Client: The target is the single-stranded DNA-binding protein from Fructobacillus.

Target sequence: MSMNIAALRGRLVMKTELARTASGKTFTTGRIAVPRNFTNKDGERPTDFFRFVLWGKQAQNFVELVDQGDRIGLDGHLQSSSYEKDGYTHFVTDIYVDHFDLIETRQDKEILRHQLAENELVSDGNDEVVVTDDDLPF

Starting minibinder: GKKIKKLIKKIRKLLKEGKNRKKIKRLVKKLAKLVLKENKKGKLKLSKEERKLFKQARKNIGKYSSKEDWDFFKPLIKYMIEIVEQNQ

Co-folded model of the target and the binder:
Amino acid sequence: MSMNIAALRGRLVMKTELARTASGKTFTTGRIAVPRNFTNKDGERPTDFFRFVLWGKQAQNFVELVDQGDRIGLDGHLQSSSYEKDGYTHFVTDIYVDHFDLIETRQDKEILRHQLAENELVSDGNDEVVVTDDDLPF
Amino acid sequence: GKKIKKLIKKIRKLLKEGKNRKKIKRLVKKLAKLVLKENKKGKLKLSKEERKLFKQARKNIGKYSSKEDWDFFKPLIKYMIEIVEQNQ
Repeated sequence: MSMNIAALRGRLVMKTELARTASGKTFTTGRIAVPRNFTNKDGERPTDFFRFVLWGKQAQNFVELVDQGDRIGLDGHLQSSSYEKDGYTHFVTDIYVDHFDLIETRQDKEILRHQLAENELVSDGNDEVVVTDDDLPF
Repeated sequence: GKKIKKLIKKIRKLLKEGKNRKKIKRLVKKLAKLVLKENKKGKLKLSKEERKLFKQARKNIGKYSSKEDWDFFKPLIKYMIEIVEQNQ
């Protein structure tokens, strides 16, 4: 059994939207801004911008709960893929998120978080955002 | 084109000075508007994710007032500028 673990803390770069693959699976993609632990010679702290993917109910909850600029924790694994463009193969790596957390949450978001957790136990709603291949770079 | 490049230059200068956050916000809002206009005309290509970033930055820029928000917003502005320059 191999080890593949990604754990990040950062801020959401833009509000995500729920999407669906051609096979009908629900997902969302986004980007997380993660500051590095050092400052460079110009006194600036470099920030990495990583792409992530959530699937299913977690994707629905993320889209409803998390807004641009919110501090989040993500844990999951790295997953690579490729696509062809103009005769070249392009390799991409995404963080496939198993669990997210909203950090330093306002009370109104805590209430929503609890409501979504309760609905996760009983909900079967898979509404529907139609996905084009443009929503997935692979 | 040239209006966007001139605006980027001005924003970068103000970011380096570290002052006048209200002016930086106004200029970034203007930049986002111009970039989205050029994208709609087909003169500047943006992915769906990138379009969303510019729309949301324009919409939400006025909400960023604290030091913690600025620590996020400053690198976000630099990221937006890089997107524009890569897609010219």

Consultant: The structures and outcomes here all come from computation rather than experiment.

Client: In the first step, what do the binder mutations E49D, Q56F and F72Y together do to affinity?

Consultant: They sharply reduce predicted affinity. In the starting binder, E49 forms a salt bridge with target R31, Q56 hydrogen-bonds to the backbone of target K15, and F72 rests against target R11, L12, V13 and G69. The variant has no reliable pose, so the cause is unclear. The start remains our template, the best design so far.

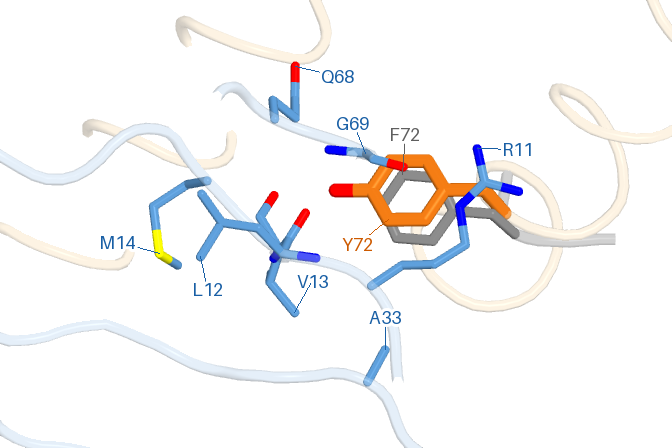
F72Y overlaid on the template's pose near target R11, L12, V13 and G69, with the old side chain gray, the new one orange and target residues blue. Only one of the repeated predictions is pictured each time, with dashes for its possible hydrogen bonds; some don't hold up in repeat predictions, and the text doesn't count them.

Client: What is the impact of K2R on binding strength?

Consultant: Predicted strength is about the same. Neither lysine nor arginine at this helix 1 position keeps hold of the target, and the template keeps K2.

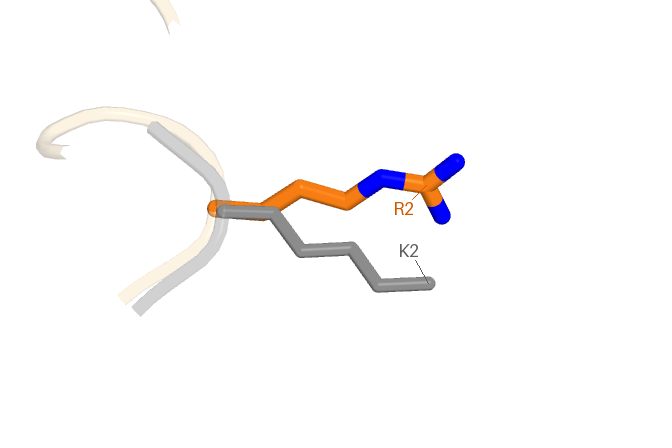
K2R, with no target residue close enough to draw.

Client: How does F72L change binding?

Consultant: It severely erodes predicted binding. Leucine in helix 4 still meets target R11 and G69 but loses L12 and V13. The binder shifts, and its L53 no longer packs against target V13. The broad aromatic ring probably fills this patch in a way the smaller leucine cannot. F72 stays.

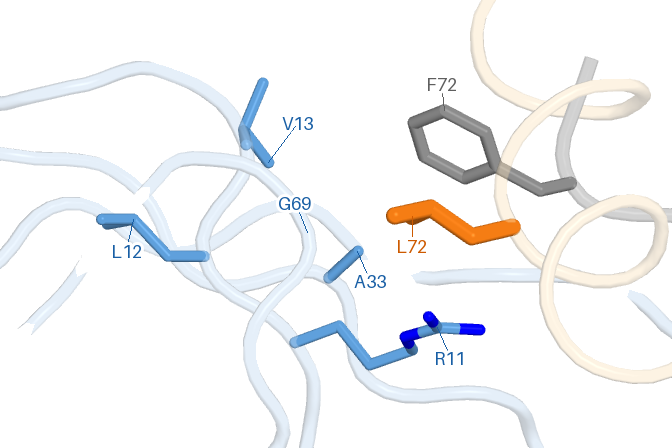
F72L beside target R11, L12, V13, A33 and G69.

Client: Is the variant with K52Y, Q56Y and P75L a downgrade from the template?

Consultant: Yes, a large predicted downgrade. It gives up binder K52's salt bridge to target E17, replaces the glutamine bonded to target K15, and enlarges the residue against target T47. Added bulk may crowd the interface, but there is no dependable pose to confirm that or single out a mutation. None is kept.

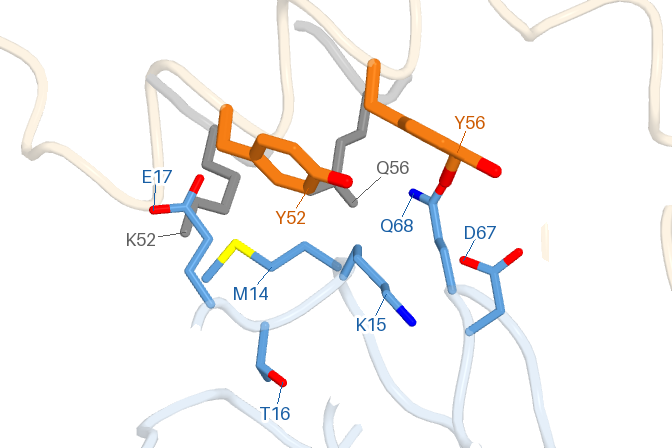
K52Y and Q56Y near target M14, K15, E17 and Q68.

Client: What do E49Y, Y64F and F72L do to affinity?

Consultant: They greatly reduce modelled affinity. E49Y removes the charge that pairs with target R31, and Y64F removes a hydroxyl from the loop residue that hydrogen-bonds to target Q68. The variant cannot be placed with confidence. F72L is already damaging alone, so the share of the other two is unknown. The template stands.

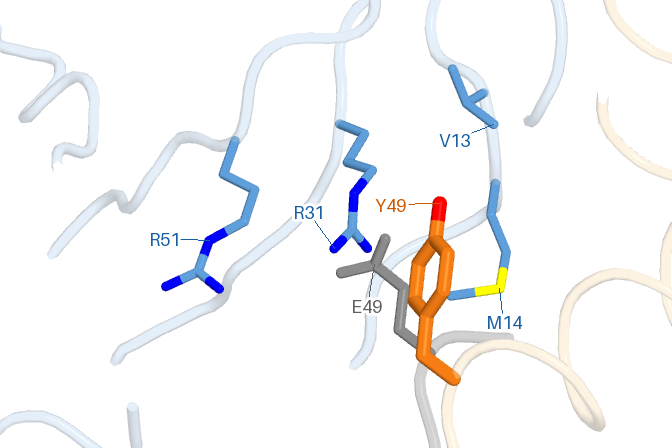
E49Y near target V13, M14, R31 and R51.

Client: How does P75A affect binding strength?

Consultant: Predicted strength increases. Alanine sits against target T47, as proline does. Elsewhere, binder K48 gains a salt bridge to target E17, while binder K74 loses one to target E44. That trade does not clearly explain the gain. Proline lacks the backbone NH used in helical hydrogen bonds, so alanine may let helix 4 settle better. P75A joins the template.

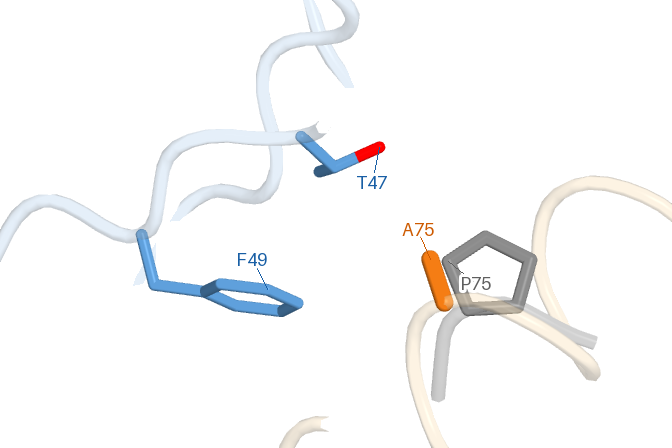
P75A beside target T47 and F49.

Client: How does K78N change binding?

Consultant: It leaves predicted binding much as it is. The lysine in helix 4 pairs with target E44, whereas asparagine finds no lasting partner and the pose moves. That salt bridge seems dispensable, perhaps because water competes for both charges. The template keeps K78.

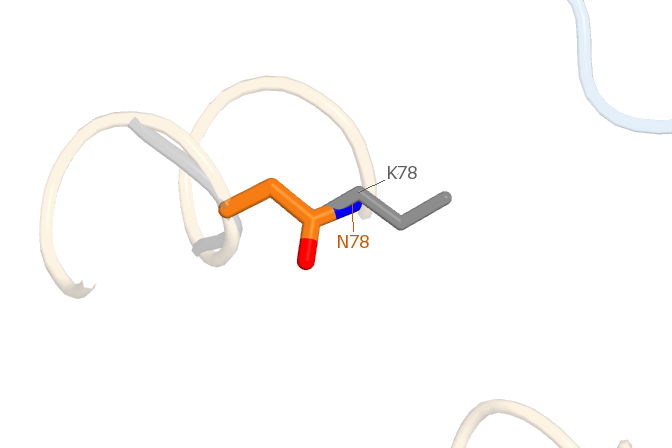
K78N, with the old binder overlaid on the new pose and no target residue near enough to draw.

Client: Should K52N count as a downgrade?

Consultant: No, it is predicted to be a lateral move. In helix 3, lysine's packing and salt bridge with target E17 give way to a hydrogen bond with the same residue. A neutral polar partner apparently suffices, but the template is unchanged.

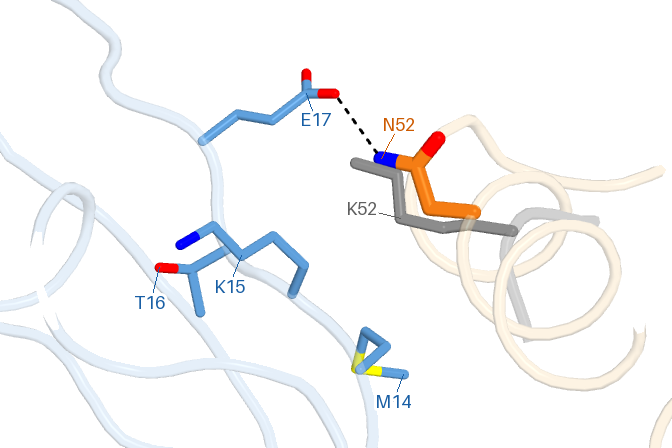
K52N near target M14, K15, T16 and E17.

Client: What does L53F do to affinity?

Consultant: It reduces predicted affinity. The template's leucine in helix 3 only grazes target V13, M14 and Q68. Phenylalanine presses against V13 and M14, and the binder shifts. Making room for the ring may compromise the fit elsewhere, so closer contact need not help. L53 stays.

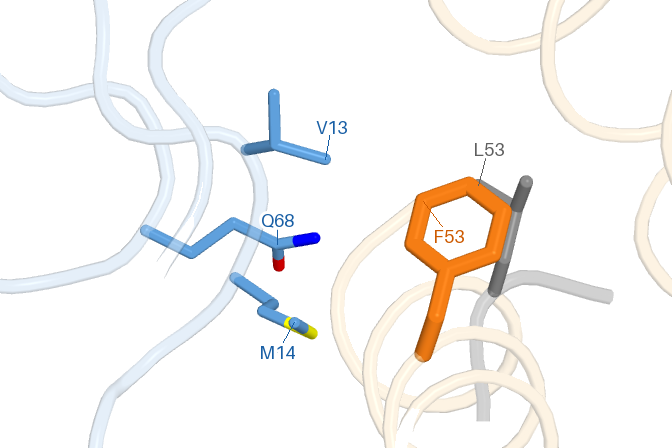
L53F beside target V13, M14 and Q68.

Client: What is the impact of K13R, A57T and D71E on binding strength?

Consultant: Computed strength increases. In helix 3, alanine only brushes target Q68, while threonine, which carries a hydroxyl, hydrogen-bonds to it. Binder positions 13 and 71 have no persistent target contact before or after. The new bond is a plausible cause, but the pose also moves and no step isolates it. All three mutations enter the template.

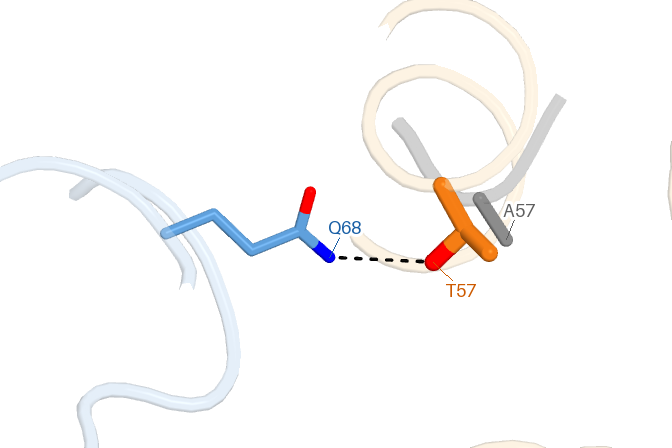
A57T beside target Q68.

Client: How does K78Y change binding?

Consultant: Predicted binding stays about level. Tyrosine replaces the salt bridge to target E44 with a hydrogen bond and packing, in a shifted pose. As with asparagine, the charge appears optional. The mutation is not carried forward.

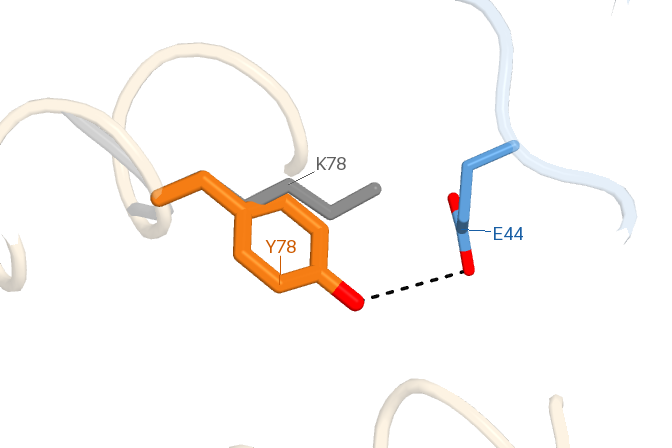
K78Y beside target E44, with the old binder overlaid on the new pose.

Client: Is R58Y a downgrade from the template?

Consultant: No, essentially a sideways step in the predictions. The arginine in helix 3 has no regular target partner. Tyrosine reaches target V131 as the pose changes, but this contact outside the main site brings no evident benefit. R58 stays.

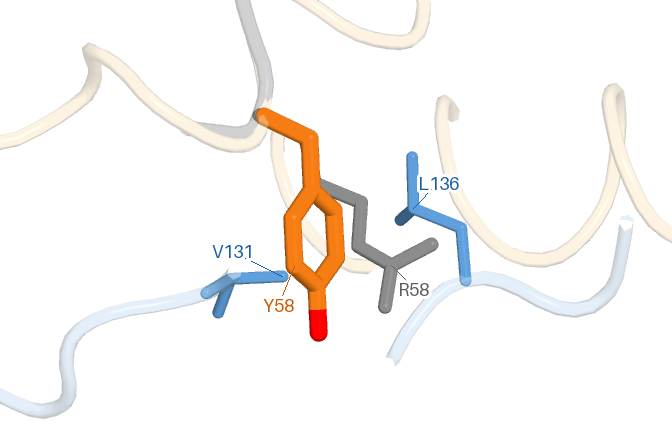
R58Y near target V131 and L136, with the old binder overlaid on the new pose.

Client: What does E68D do to affinity?

Consultant: It leaves expected affinity about the same. Binder E68, in helix 4, lightly touches target R11 and K109. The shorter aspartate skims only R11, and the pose shifts. Such marginal contacts probably contribute little, and the template keeps E68.

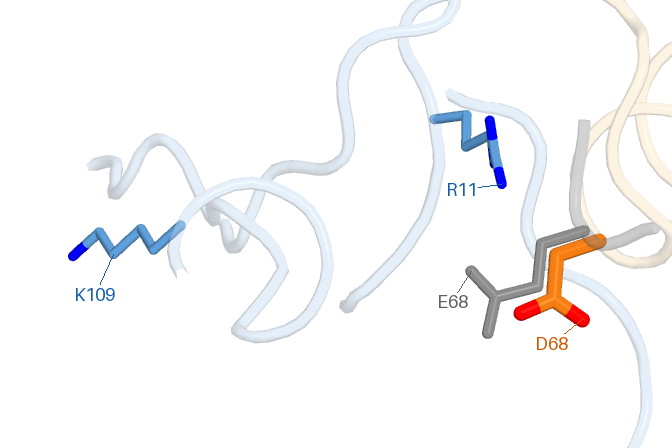
E68D near target R11 and K109.

Client: How do F72Q, K78A and Y79I affect binding strength?

Consultant: Predicted strength falls steeply, and no reliable pose emerges. In this template, F72 lies against target R11, A33 and G69, while Y79 covers target V13, R31 and F49 and hydrogen-bonds to R31. Since binder position 78 tolerates losing its salt bridge, removing the two rings is the likelier cause, though their effects cannot be separated. None is kept.

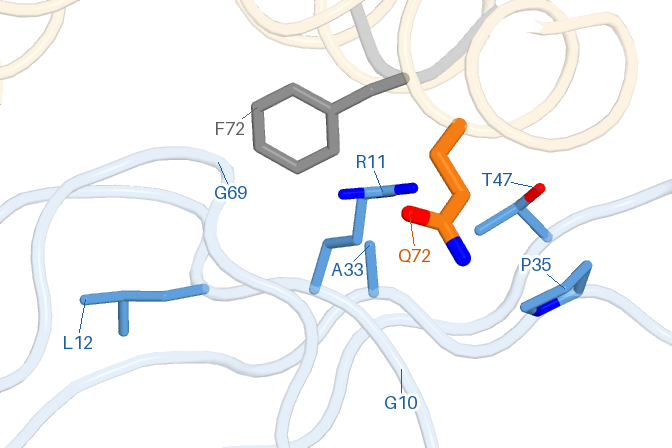
F72Q near target R11, L12, A33 and G69.

Client: How does K67P change binding?

Consultant: It leaves modelled binding roughly as is. Neither residue holds a target contact, although the pose moves. Binder position 67 lies near the start of helix 4, where proline is generally easier to accommodate than mid-helix. K67 stays.

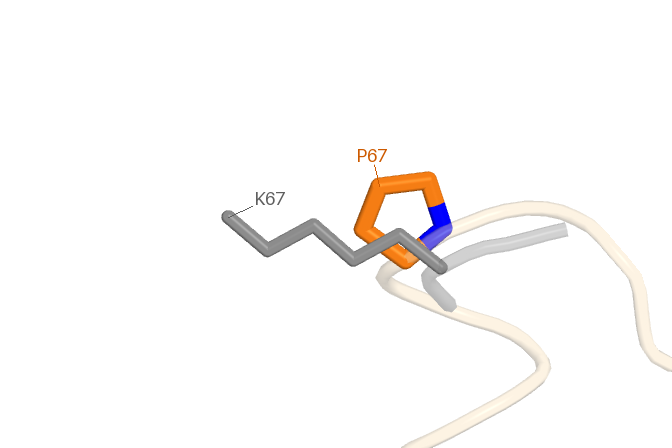
K67P, with no target residue within drawing range.

Client: Is K2R a downgrade on the current template?

Consultant: No, again a predicted lateral move. The pose shifts, but the charge is conserved and neither side chain engages the target steadily. The template is unchanged.

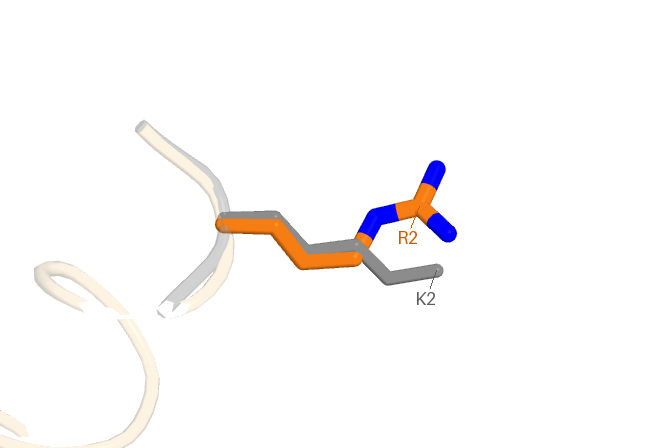
K2R, with the old binder overlaid on the new pose and no target residue close enough to show.

Client: What does K63E do to affinity?

Consultant: It makes little difference to predicted affinity. The lysine in helix 3 hydrogen-bonds to the backbone of target Q68. Glutamate instead forms a salt bridge with target R106 in an altered pose, so one interaction may offset the other. K63 stays.

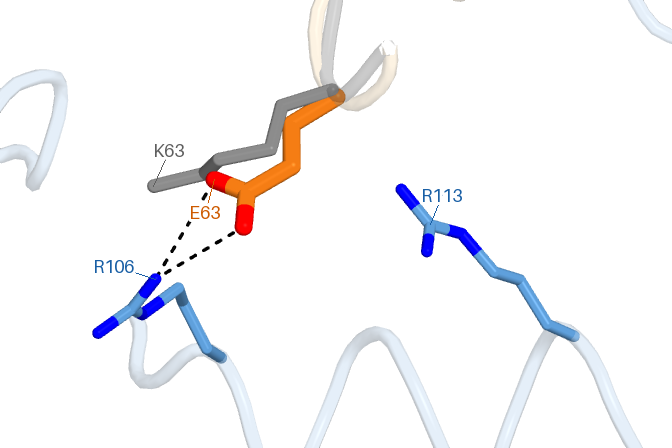
K63E near target R106 and R113, with the old binder overlaid on the new pose.

Client: Which design comes out best overall?

Consultant: The one carrying K13R, A57T, D71E and P75A. It is predicted to bind better than the start, and its interface is modelled with confidence.

Final sequence: GKKIKKLIKKIRRLLKEGKNRKKIKRLVKKLAKLVLKENKKGKLKLSKEERKLFKQTRKNIGKYSSKEDWEFFKALIKYMIEIVEQNQ

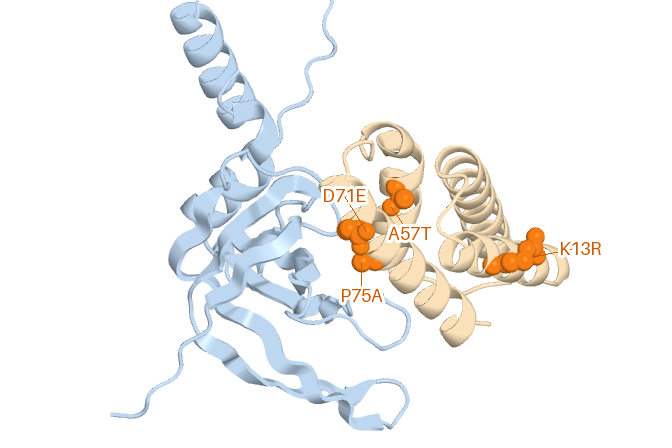
The final complex, with the target pale blue, the binder pale orange and side chains that differ from the start as orange spheres.

Client: What does this target want from a binder?

Consultant: The predictions favor a face built from helices 3 and 4. The clearest preference is phenylalanine at binder position 72, against target R11, A33 and G69. Binder Y79 adds a second ring over target V13, R31 and F49, though it is never changed alone. Alanine is favored over proline at binder position 75, and leucine over phenylalanine at 53.

Polar contacts surround that packing. Binder T57, N60 and K63 hydrogen-bond to target Q68, and binder Q56 to the backbone of target K15. The binder's acidic E49 and D69 pair with target R31 and R11, while its K48 and K52 meet target E17. Binder positions 52, 63 and 78 accept the other polar residues tried, without gain.

The predictions argue against replacing F72 or adding a ring at 53. They also suggest caution at binder positions 49 and 56, although that evidence comes only from combined mutations.